Substitutions in a minibinder against a bacterial thiamine pyrophosphate enzyme TPP-binding domain-containing protein

Target sequence: MFKRNEGLESIHALIGRAPCLVTVGMAWVDWNRIRPGDGNLALKTLGSGSSIGLGLALALPDQKIVVLDGDGAVLMNLNGLATLGRLRPRNLIQIVFDNKMYECSGSVPTATAHGTNLVAMAKGAGIRNAVSVDTLAAFTETVQRAFAADGPHFIVAEVSPSTENVITYPRWLDDSDNRYRFMRYVEALEGRKLHEDAIDVKLSLNS

Starting minibinder, 81 residues: MLADLAEALRFFFDFDEYFAPFFTAKSLAKIIRYLIDSGEFSEESERRFRELIERLEQSDSSADIYQVMQEIFDIVSEEQQ

Co-folded model of the target and the binder:
Amino acid sequence: MFKRNEGLESIHALIGRAPCLVTVGMAWVDWNRIRPGDGNLALKTLGSGSSIGLGLALALPDQKIVVLDGDGAVLMNLNGLATLGRLRPRNLIQIVFDNKMYECSGSVPTATAHGTNLVAMAKGAGIRNAVSVDTLAAFTETVQRAFAADGPHFIVAEVSPSTENVITYPRWLDDSDNRYRFMRYVEALEGRKLHEDAIDVKLSLNS
Amino acid sequence: MLADLAEALRFFFDFDEYFAPFFTAKSLAKIIRYLIDSGEFSEESERRFRELIERLEQSDSSADIYQVMQEIFDIVSEEQQ
Repeated sequence: MFKRNEGLESIHALIGRAPCLVTVGMAWVDWNRIRPGDGNLALKTLGSGSSIGLGLALALPDQKIVVLDGDGAVLMNLNGLATLGRLRPRNLIQIVFDNKMYECSGSVPTATAHGTNLVAMAKGAGIRNAVSVDTLAAFTETVQRAFAADGPHFIVAEVSPSTENVITYPRWLDDSDNRYRFMRYVEALEGRKLHEDAIDVKLSLNS
Repeated sequence: MLADLAEALRFFFDFDEYFAPFFTAKSLAKIIRYLIDSGEFSEESERRFRELIERLEQSDSSADIYQVMQEIFDIVSEEQQ
């Protein structure tokens, strides 16, 4: 097995400027050490990564969208996998670091510690490019191929359990500016303004 | 199957603090094309979807984008009833 930060370092150049959606916890801390800046959106609600990743990939079809997630978070929203497999955005790369634990909740074992198979679930949901890797070399090669091919890609990285027992959330993780800065990052990346404060039309989703 | 789509659209479009500002005429047209190509909608709904694509070809104003989002959701929701 390899460490999550080793995997993230190995693919940093492949990710480049791609917008990243990153689960809170050690994945967020590790990735922001490796790629600081405004291109990282925090996934503060566990289980939202597949759904938020899908929504962003649909909205930004010309960008690669990277989701950096944990096995416990994916398990909290399996419906998101079903929708992802149905809509099949070509530009989504979801990477799940599976360490068999909820790191932010006192390292409580997840269902994958008891035989749950995320790749089989993703394939059952209709995601054709679902694989797992347990070496750094295989991880690097798999992500490289994913960036060169149409997605959606669902990559489970089997990683060592975290050796750190204390997660210190920097002020910027609790900062409401994360989404605002991410939006400005996407504007720069796309060379356009987003449709936000100039709109006086309210959607009515129940009418 | 349409129930899953309506819930997904409600999430993407109602979750507008994340995604509604990010959509363009191009990205919405792709979603509409997917819905037509699925074969899951009536001929009348497909006609309405094609009219929305034509509207998106003529404008990418924020008002038109949000109105198209609303109409996509309305069509999908009506098919569920």

The site comprised a largely nonpolar target helix from Ser48 to Ala59, flanked by the region around Arg86 and by Arg179, Phe182, Met183, Val186 and the loop carrying His195. All structures and outcomes here were computed, and none was tested experimentally. Each mutant was compared with the parent sequence, meaning the best design at that point. Substitutions always refer to the binder.

1. Phe23→Trp + Lys26→Tyr replaced a loop residue lying against target Leu58 and Ala59 and a helix 2 lysine paired with target Asp62. The modelled interface deteriorated sharply. No reliable pose emerged; crowding by the larger indole or loss of the salt bridge may have been responsible.

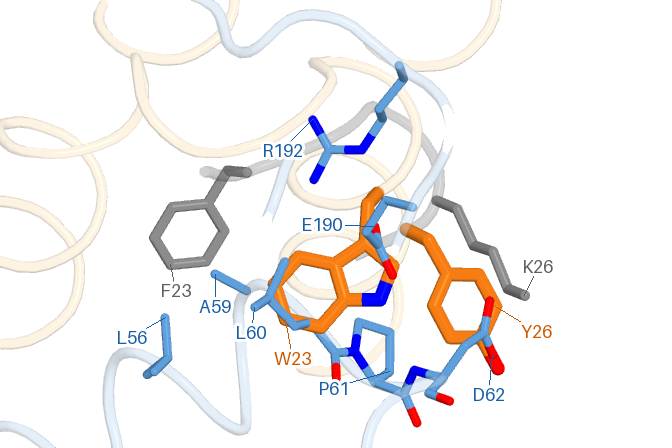
Phe23→Trp + Lys26→Tyr is overlaid on the parent pose near target Ala59 and Asp62, with old side chains gray, new ones orange and target residues blue. The close-ups each come from a single predicted structure, whose polar contacts are dashed; the description keeps to bonds found in a majority of the models.

2. In Phe11→Asn + Lys30→Leu, the helix 1 phenylalanine had contacted target Ser51 and Ile52, and the helix 2 lysine had touched target Pro61 near Arg90. A large deterioration followed, leaving the binder's placement uncertain. Any relief of charge repulsion was perhaps outweighed by lost nonpolar packing.

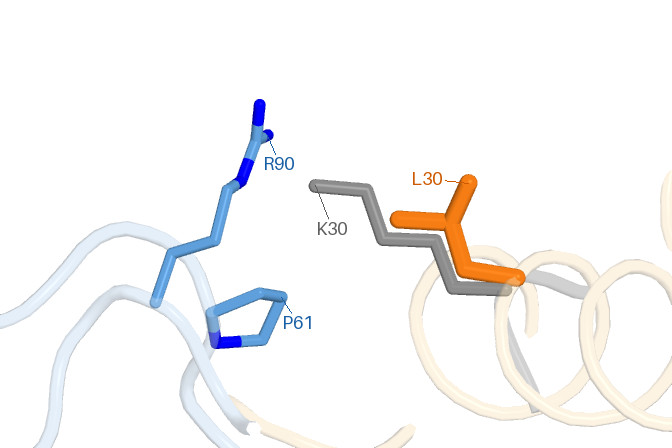
Lys30→Leu is overlaid on the parent pose beside target Pro61 and Arg90.

3. Phe19→Met + Pro21→Gly altered the end of helix 1. Phe19 had covered target Ile52, Gly55 and Leu56, while Pro21 had met target Met183 and Glu196 and shared a backbone hydrogen bond with His195. The modelled interface deteriorated. The binder shifted and both new residues only grazed the target, suggesting that the rings had supplied useful surface and rigidity.

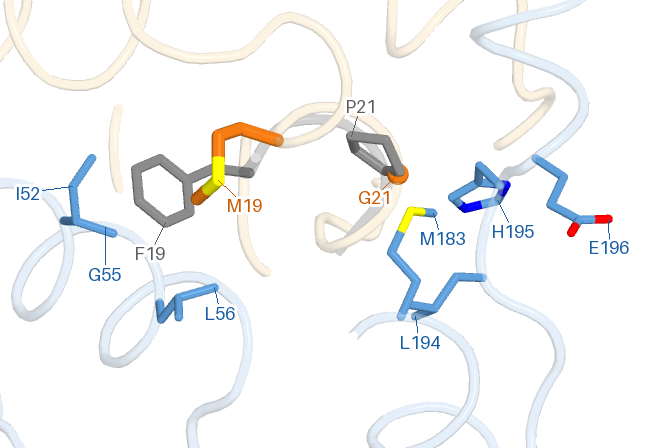
Phe19→Met + Pro21→Gly is shown with target Ile52, Leu56, Met183 and His195.

4. Phe15→Tyr + Phe19→Tyr added hydroxyls to two helix 1 rings, the first without a consistent partner, the second against target Ile52, Gly55 and Leu56. The modelled interface became far worse, with no dependable pose. One possible cause was the cost of burying a hydroxyl against nonpolar residues.

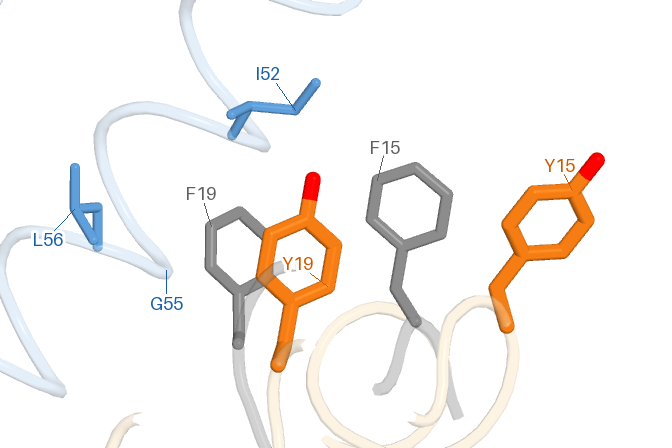
Phe15→Tyr + Phe19→Tyr is overlaid on the parent pose near target Ile52, Gly55 and Leu56.

5. Asp4→Leu + Asp60→Lys changed loop residues that had brushed target Arg86 and His195, respectively. The result was a poorer modelled interface. Leu4 found no stable partner, Lys60 remained marginal, and some packing on target Arg86 and Leu58 disappeared elsewhere. Removing negative charge near that arginine may have contributed.

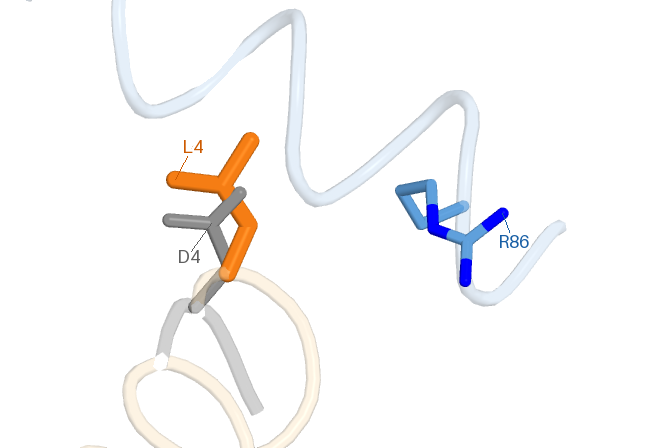
Asp4→Leu is shown beside target Arg86.

6. Leu5→Met + Ser27→Gly replaced a helix 1 leucine resting on target Arg86 and a helix 2 serine that touched target Ala59 and Pro61 and hydrogen-bonded to the Ala59 backbone. The modelled interface deteriorated greatly, and the binder could not be placed reliably. Glycine lacks the hydroxyl and tends to destabilize helices, either of which could have mattered.

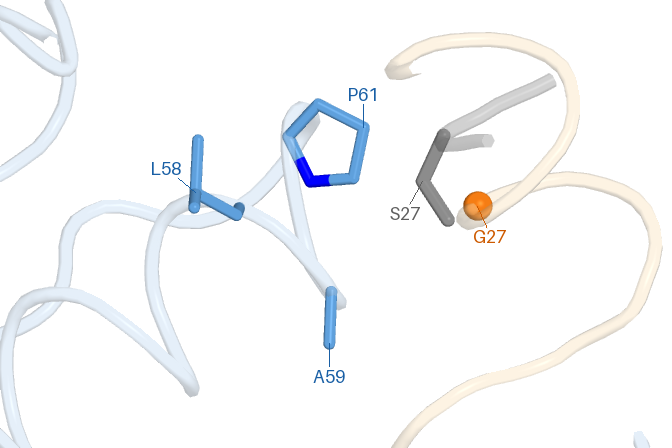
Ser27→Gly is shown with target Leu58, Ala59 and Pro61.

7. Phe11→Leu + Ser27→Val exchanged the ring on target Ser51 and Ile52 and the serine bonded to target Ala59. Deterioration was again severe, and the pose was unresolved. Valine cannot make the side-chain hydrogen bond and leucine offers less surface, but these possible effects were not separable.

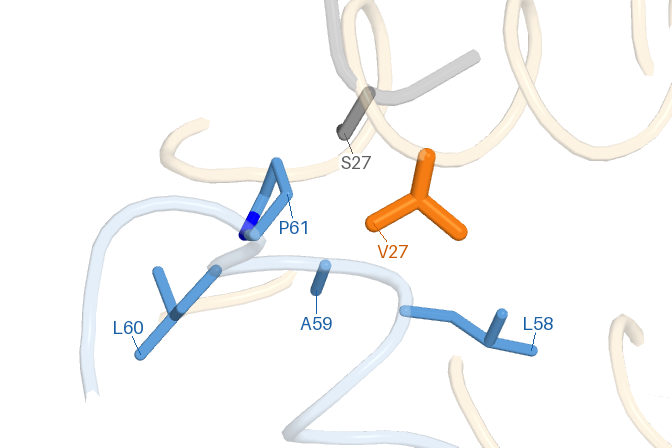
Ser27→Val is overlaid on the parent pose near target Ala59 and Pro61.

8. Arg10→Glu + Ser27→Gln reversed a helix 1 charge next to target Leu205 and lengthened the side chain facing target Ala59 and Pro61. The modelled interface deteriorated markedly. No trustworthy pose remained. Glutamine, although polar, may have been too long for the serine's place, or the charge reversal may have been costly.

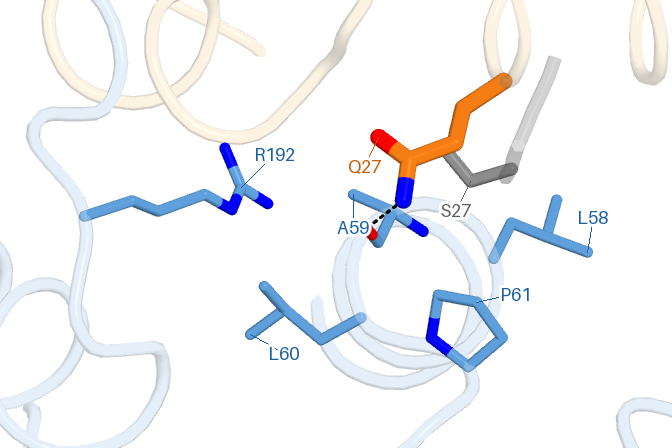
Ser27→Gln is shown with target Ala59, Pro61 and Arg192.

9. Phe22→Ile + Lys26→His changed the salt-bridge partner of target Asp62 and a helix 1 ring nestled among target Leu56, Leu60, Phe182, Met183, Val186 and Leu194. This mutant fared far worse and had no well-defined pose. The shorter, branched isoleucine probably underfilled the pocket, while mostly neutral histidine would pair poorly with aspartate.

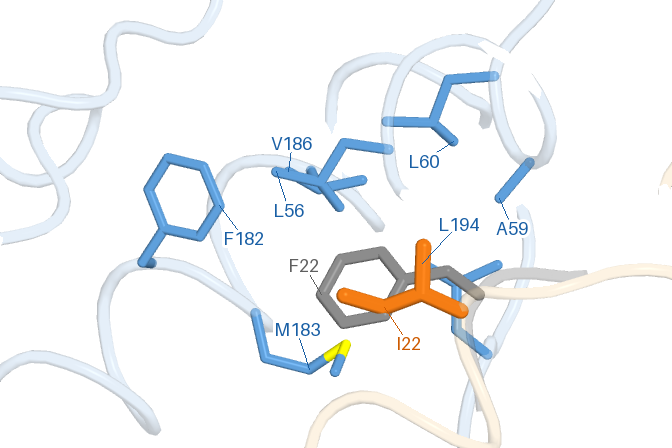
Phe22→Ile is shown among target Leu56, Leu60, Phe182, Met183, Val186 and Leu194.

10. Phe15→Tyr + Met69→Glu involved a ring with no lasting contact and a helix 4 methionine at the fringe of target Leu203. The modelled interface deteriorated. Tyr15 reached target Ile199 and Lys202, but Glu69 had no regular partner and binder Phe19 lost its packing on target Gly55. These mixed changes gave no clear explanation.

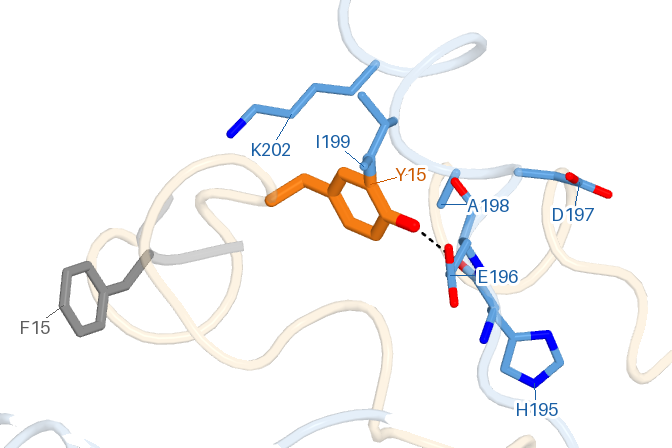
Phe15→Tyr is shown near target Ile199 and Lys202, with the parent binder overlaid on the new pose.

11. Ile31→Val + Tyr34→Arg lay in helix 2, where Ile31 had skimmed target Leu58, and Tyr34 had leaned on target Leu87 and hydrogen-bonded to the Arg86 backbone. The modelled interface improved greatly, and this mutant became the parent sequence. Val31 packed against target Leu58, while Arg34 bonded to the target Leu87 backbone despite the like charge of nearby Arg90. Binder Leu2 gained contact with target Ala125, and binder Ala8 with target Thr83, including a hydrogen bond. The pair plausibly let the binder seat better, though neither substitution could be credited alone.

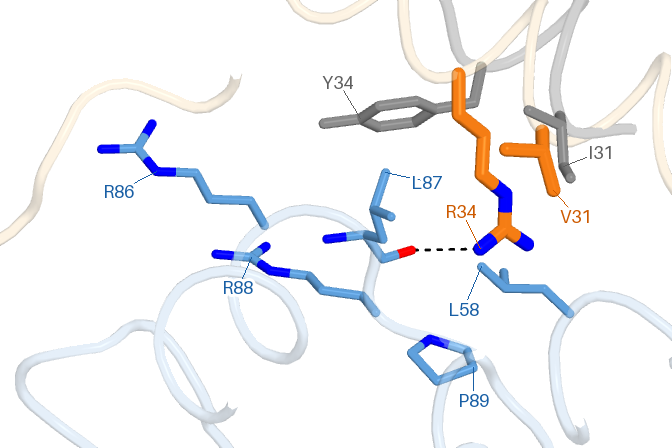
Ile31→Val + Tyr34→Arg is shown with target Leu58, Arg86 and Leu87.

12. Phe19→Trp + Ala63→Thr enlarged a ring now lying on target Gly55 and Leu56 and a helix 4 residue just reaching target Val201. The modelled interface was essentially unchanged, and the parent sequence was retained. Trp19 still met target Gly55, Thr63 had no steady contact, and binder Glu17 gained a salt bridge to target Arg179. Position 19 apparently had room for a larger aromatic group.

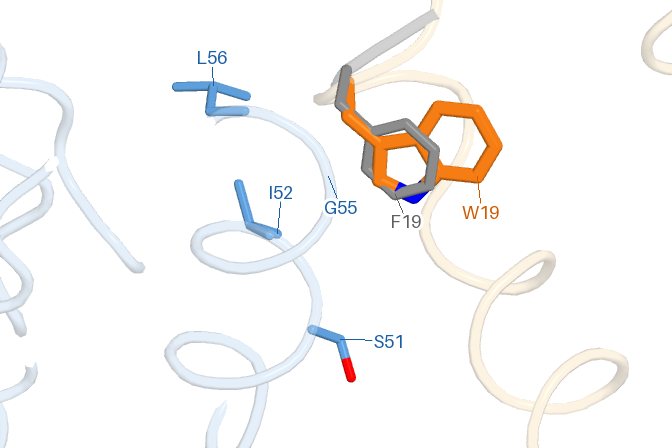
Phe19→Trp is shown with target Ser51, Ile52, Gly55 and Leu56.

13. Leu5→Phe + Phe12→Pro replaced the leucine on target Arg86 and a helix 1 ring spanning target Ser51, Leu54 and Gly55. Deterioration followed. In a shifted pose, Phe5 met target Leu87 and Pro12 made only glancing contact. Proline probably both removed packing surface and disturbed the helix.

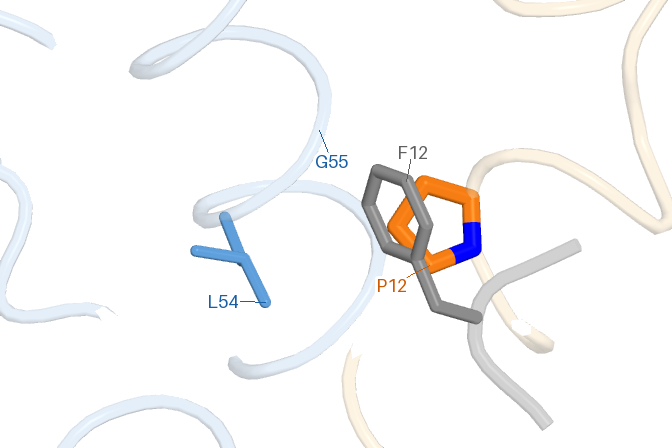
Phe12→Pro is shown near target Leu54 and Gly55, with the parent binder overlaid on the new pose.

14. Phe15→Gln + Phe19→Met removed two rings. In the current parent sequence, Phe15 lay against target Thr45, Ser48, Ser51 and Ile52, and Phe19 against target Gly55 and Leu56. The modelled interface deteriorated. Met19 kept its position's contacts and added target Ile52, whereas Gln15 held none consistently, making position 15 the likelier cause.

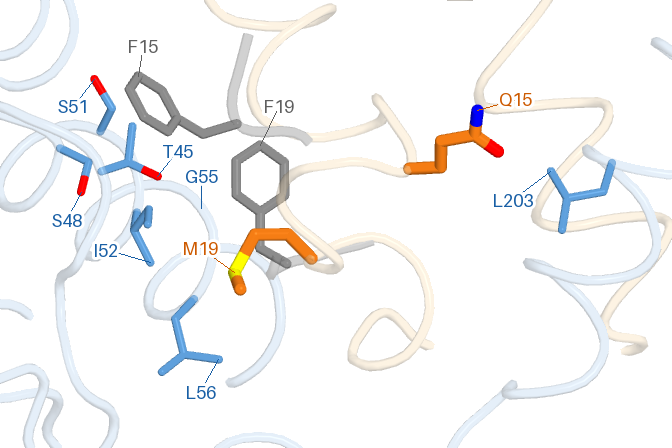
Phe15→Gln + Phe19→Met is shown with target Thr45, Ser48, Ser51, Ile52, Gly55 and Leu56.

15. Leu5→Asp + Phe19→Gln put polar groups where leucine had touched target Arg86 and phenylalanine had touched target Gly55 and Leu56. The modelled interface deteriorated steeply. Asp5 formed a salt bridge with target Arg86, but Gln19 retained only target Gly55. The new ion pair seemingly could not repay the lost hydrophobic burial.

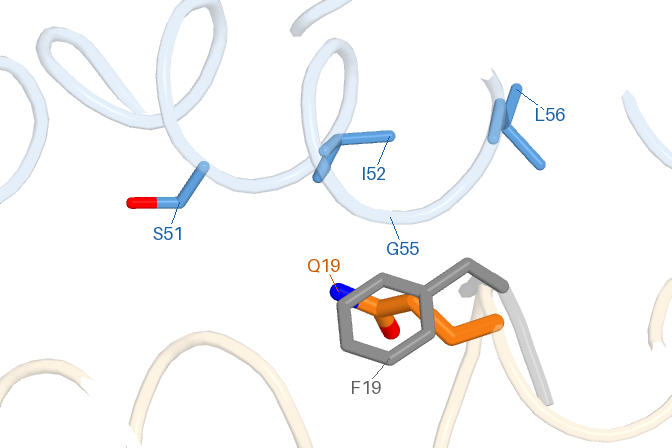
Phe19→Gln is shown beside target Ile52, Gly55 and Leu56.

16. Arg34→Ile + Glu40→Pro replaced the arginine bonded to the target Leu87 backbone and a loop glutamate paired with target Arg86. A much poorer modelled interface resulted. Ile34 rested on target Leu87 without a hydrogen bond, and Pro40 made no persistent contact, suggesting that one or both polar links had helped anchor this edge.

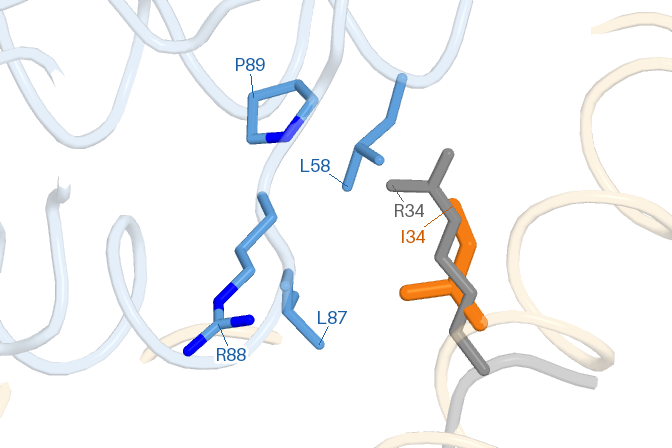
Arg34→Ile is shown with target Leu58, Leu87, Arg88 and Pro89.

17. Leu9→Met + Phe12→Leu changed helix 1 residues that had contacted target Thr83 and the target patch of Ser51, Leu54 and Gly55, respectively. The modelled interface improved, and both substitutions were kept. Met9 reached target Leu87, while Leu12 held target Ser51 and Leu54. Flexible methionine may have fitted better, and leucine, unlike proline, presumably preserved the helix along with its packing.

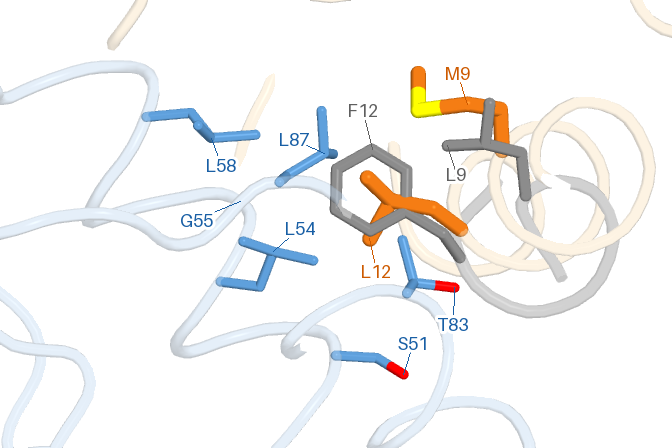
Leu9→Met + Phe12→Leu is shown with target Ser51, Leu54, Thr83 and Leu87.

The best design overall was mutant 17, carrying Leu9→Met + Phe12→Leu + Ile31→Val + Tyr34→Arg. Its interface was confidently predicted and far better than that modelled for the starting design.

Final sequence: MLADLAEAMRFLFDFDEYFAPFFTAKSLAKVIRRLIDSGEFSEESERRFRELIERLEQSDSSADIYQVMQEIFDIVSEEQQ

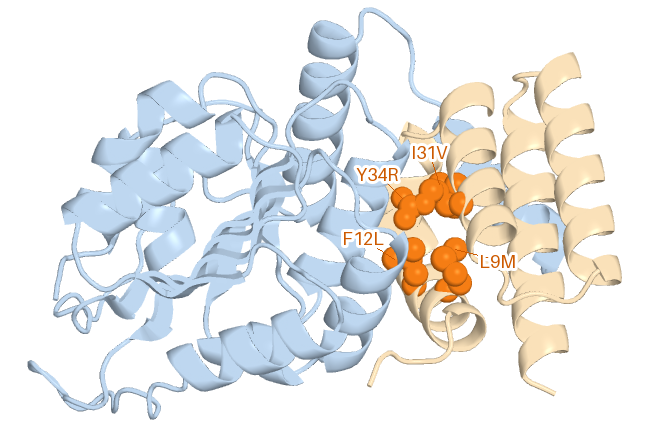
The final complex is shown with the target pale blue, the binder pale orange and the side chains that differ from the start as orange spheres.

The predictions favored a hydrophobic face on binder helix 1: Phe22 in the pocket around target Leu56 and Phe182, Phe15 against target Ser48, Ser51 and Ile52, and phenylalanine or tryptophan at position 19 over target Gly55. Position 12 did not need a ring, since Leu12 together with Met9 was preferred. On helix 2, they favored a small hydrogen-bonding Ser27 at target Ala59, and Val31 with Arg34 facing target Leu58 and the Leu87 backbone. The best design also kept binder Pro21 bonded to the target His195 backbone and binder Leu5 and Glu40 beside target Arg86.

The predictions disfavored mutants with more polar residues at binder positions 15 or 19, smaller side chains at 11 or 22, proline at 12, glycine at 21, any tested replacement of Lys26 or Ser27, or joint loss of the polar links at 34 and 40. Because every mutant carried two substitutions, these single-position preferences remained inferences.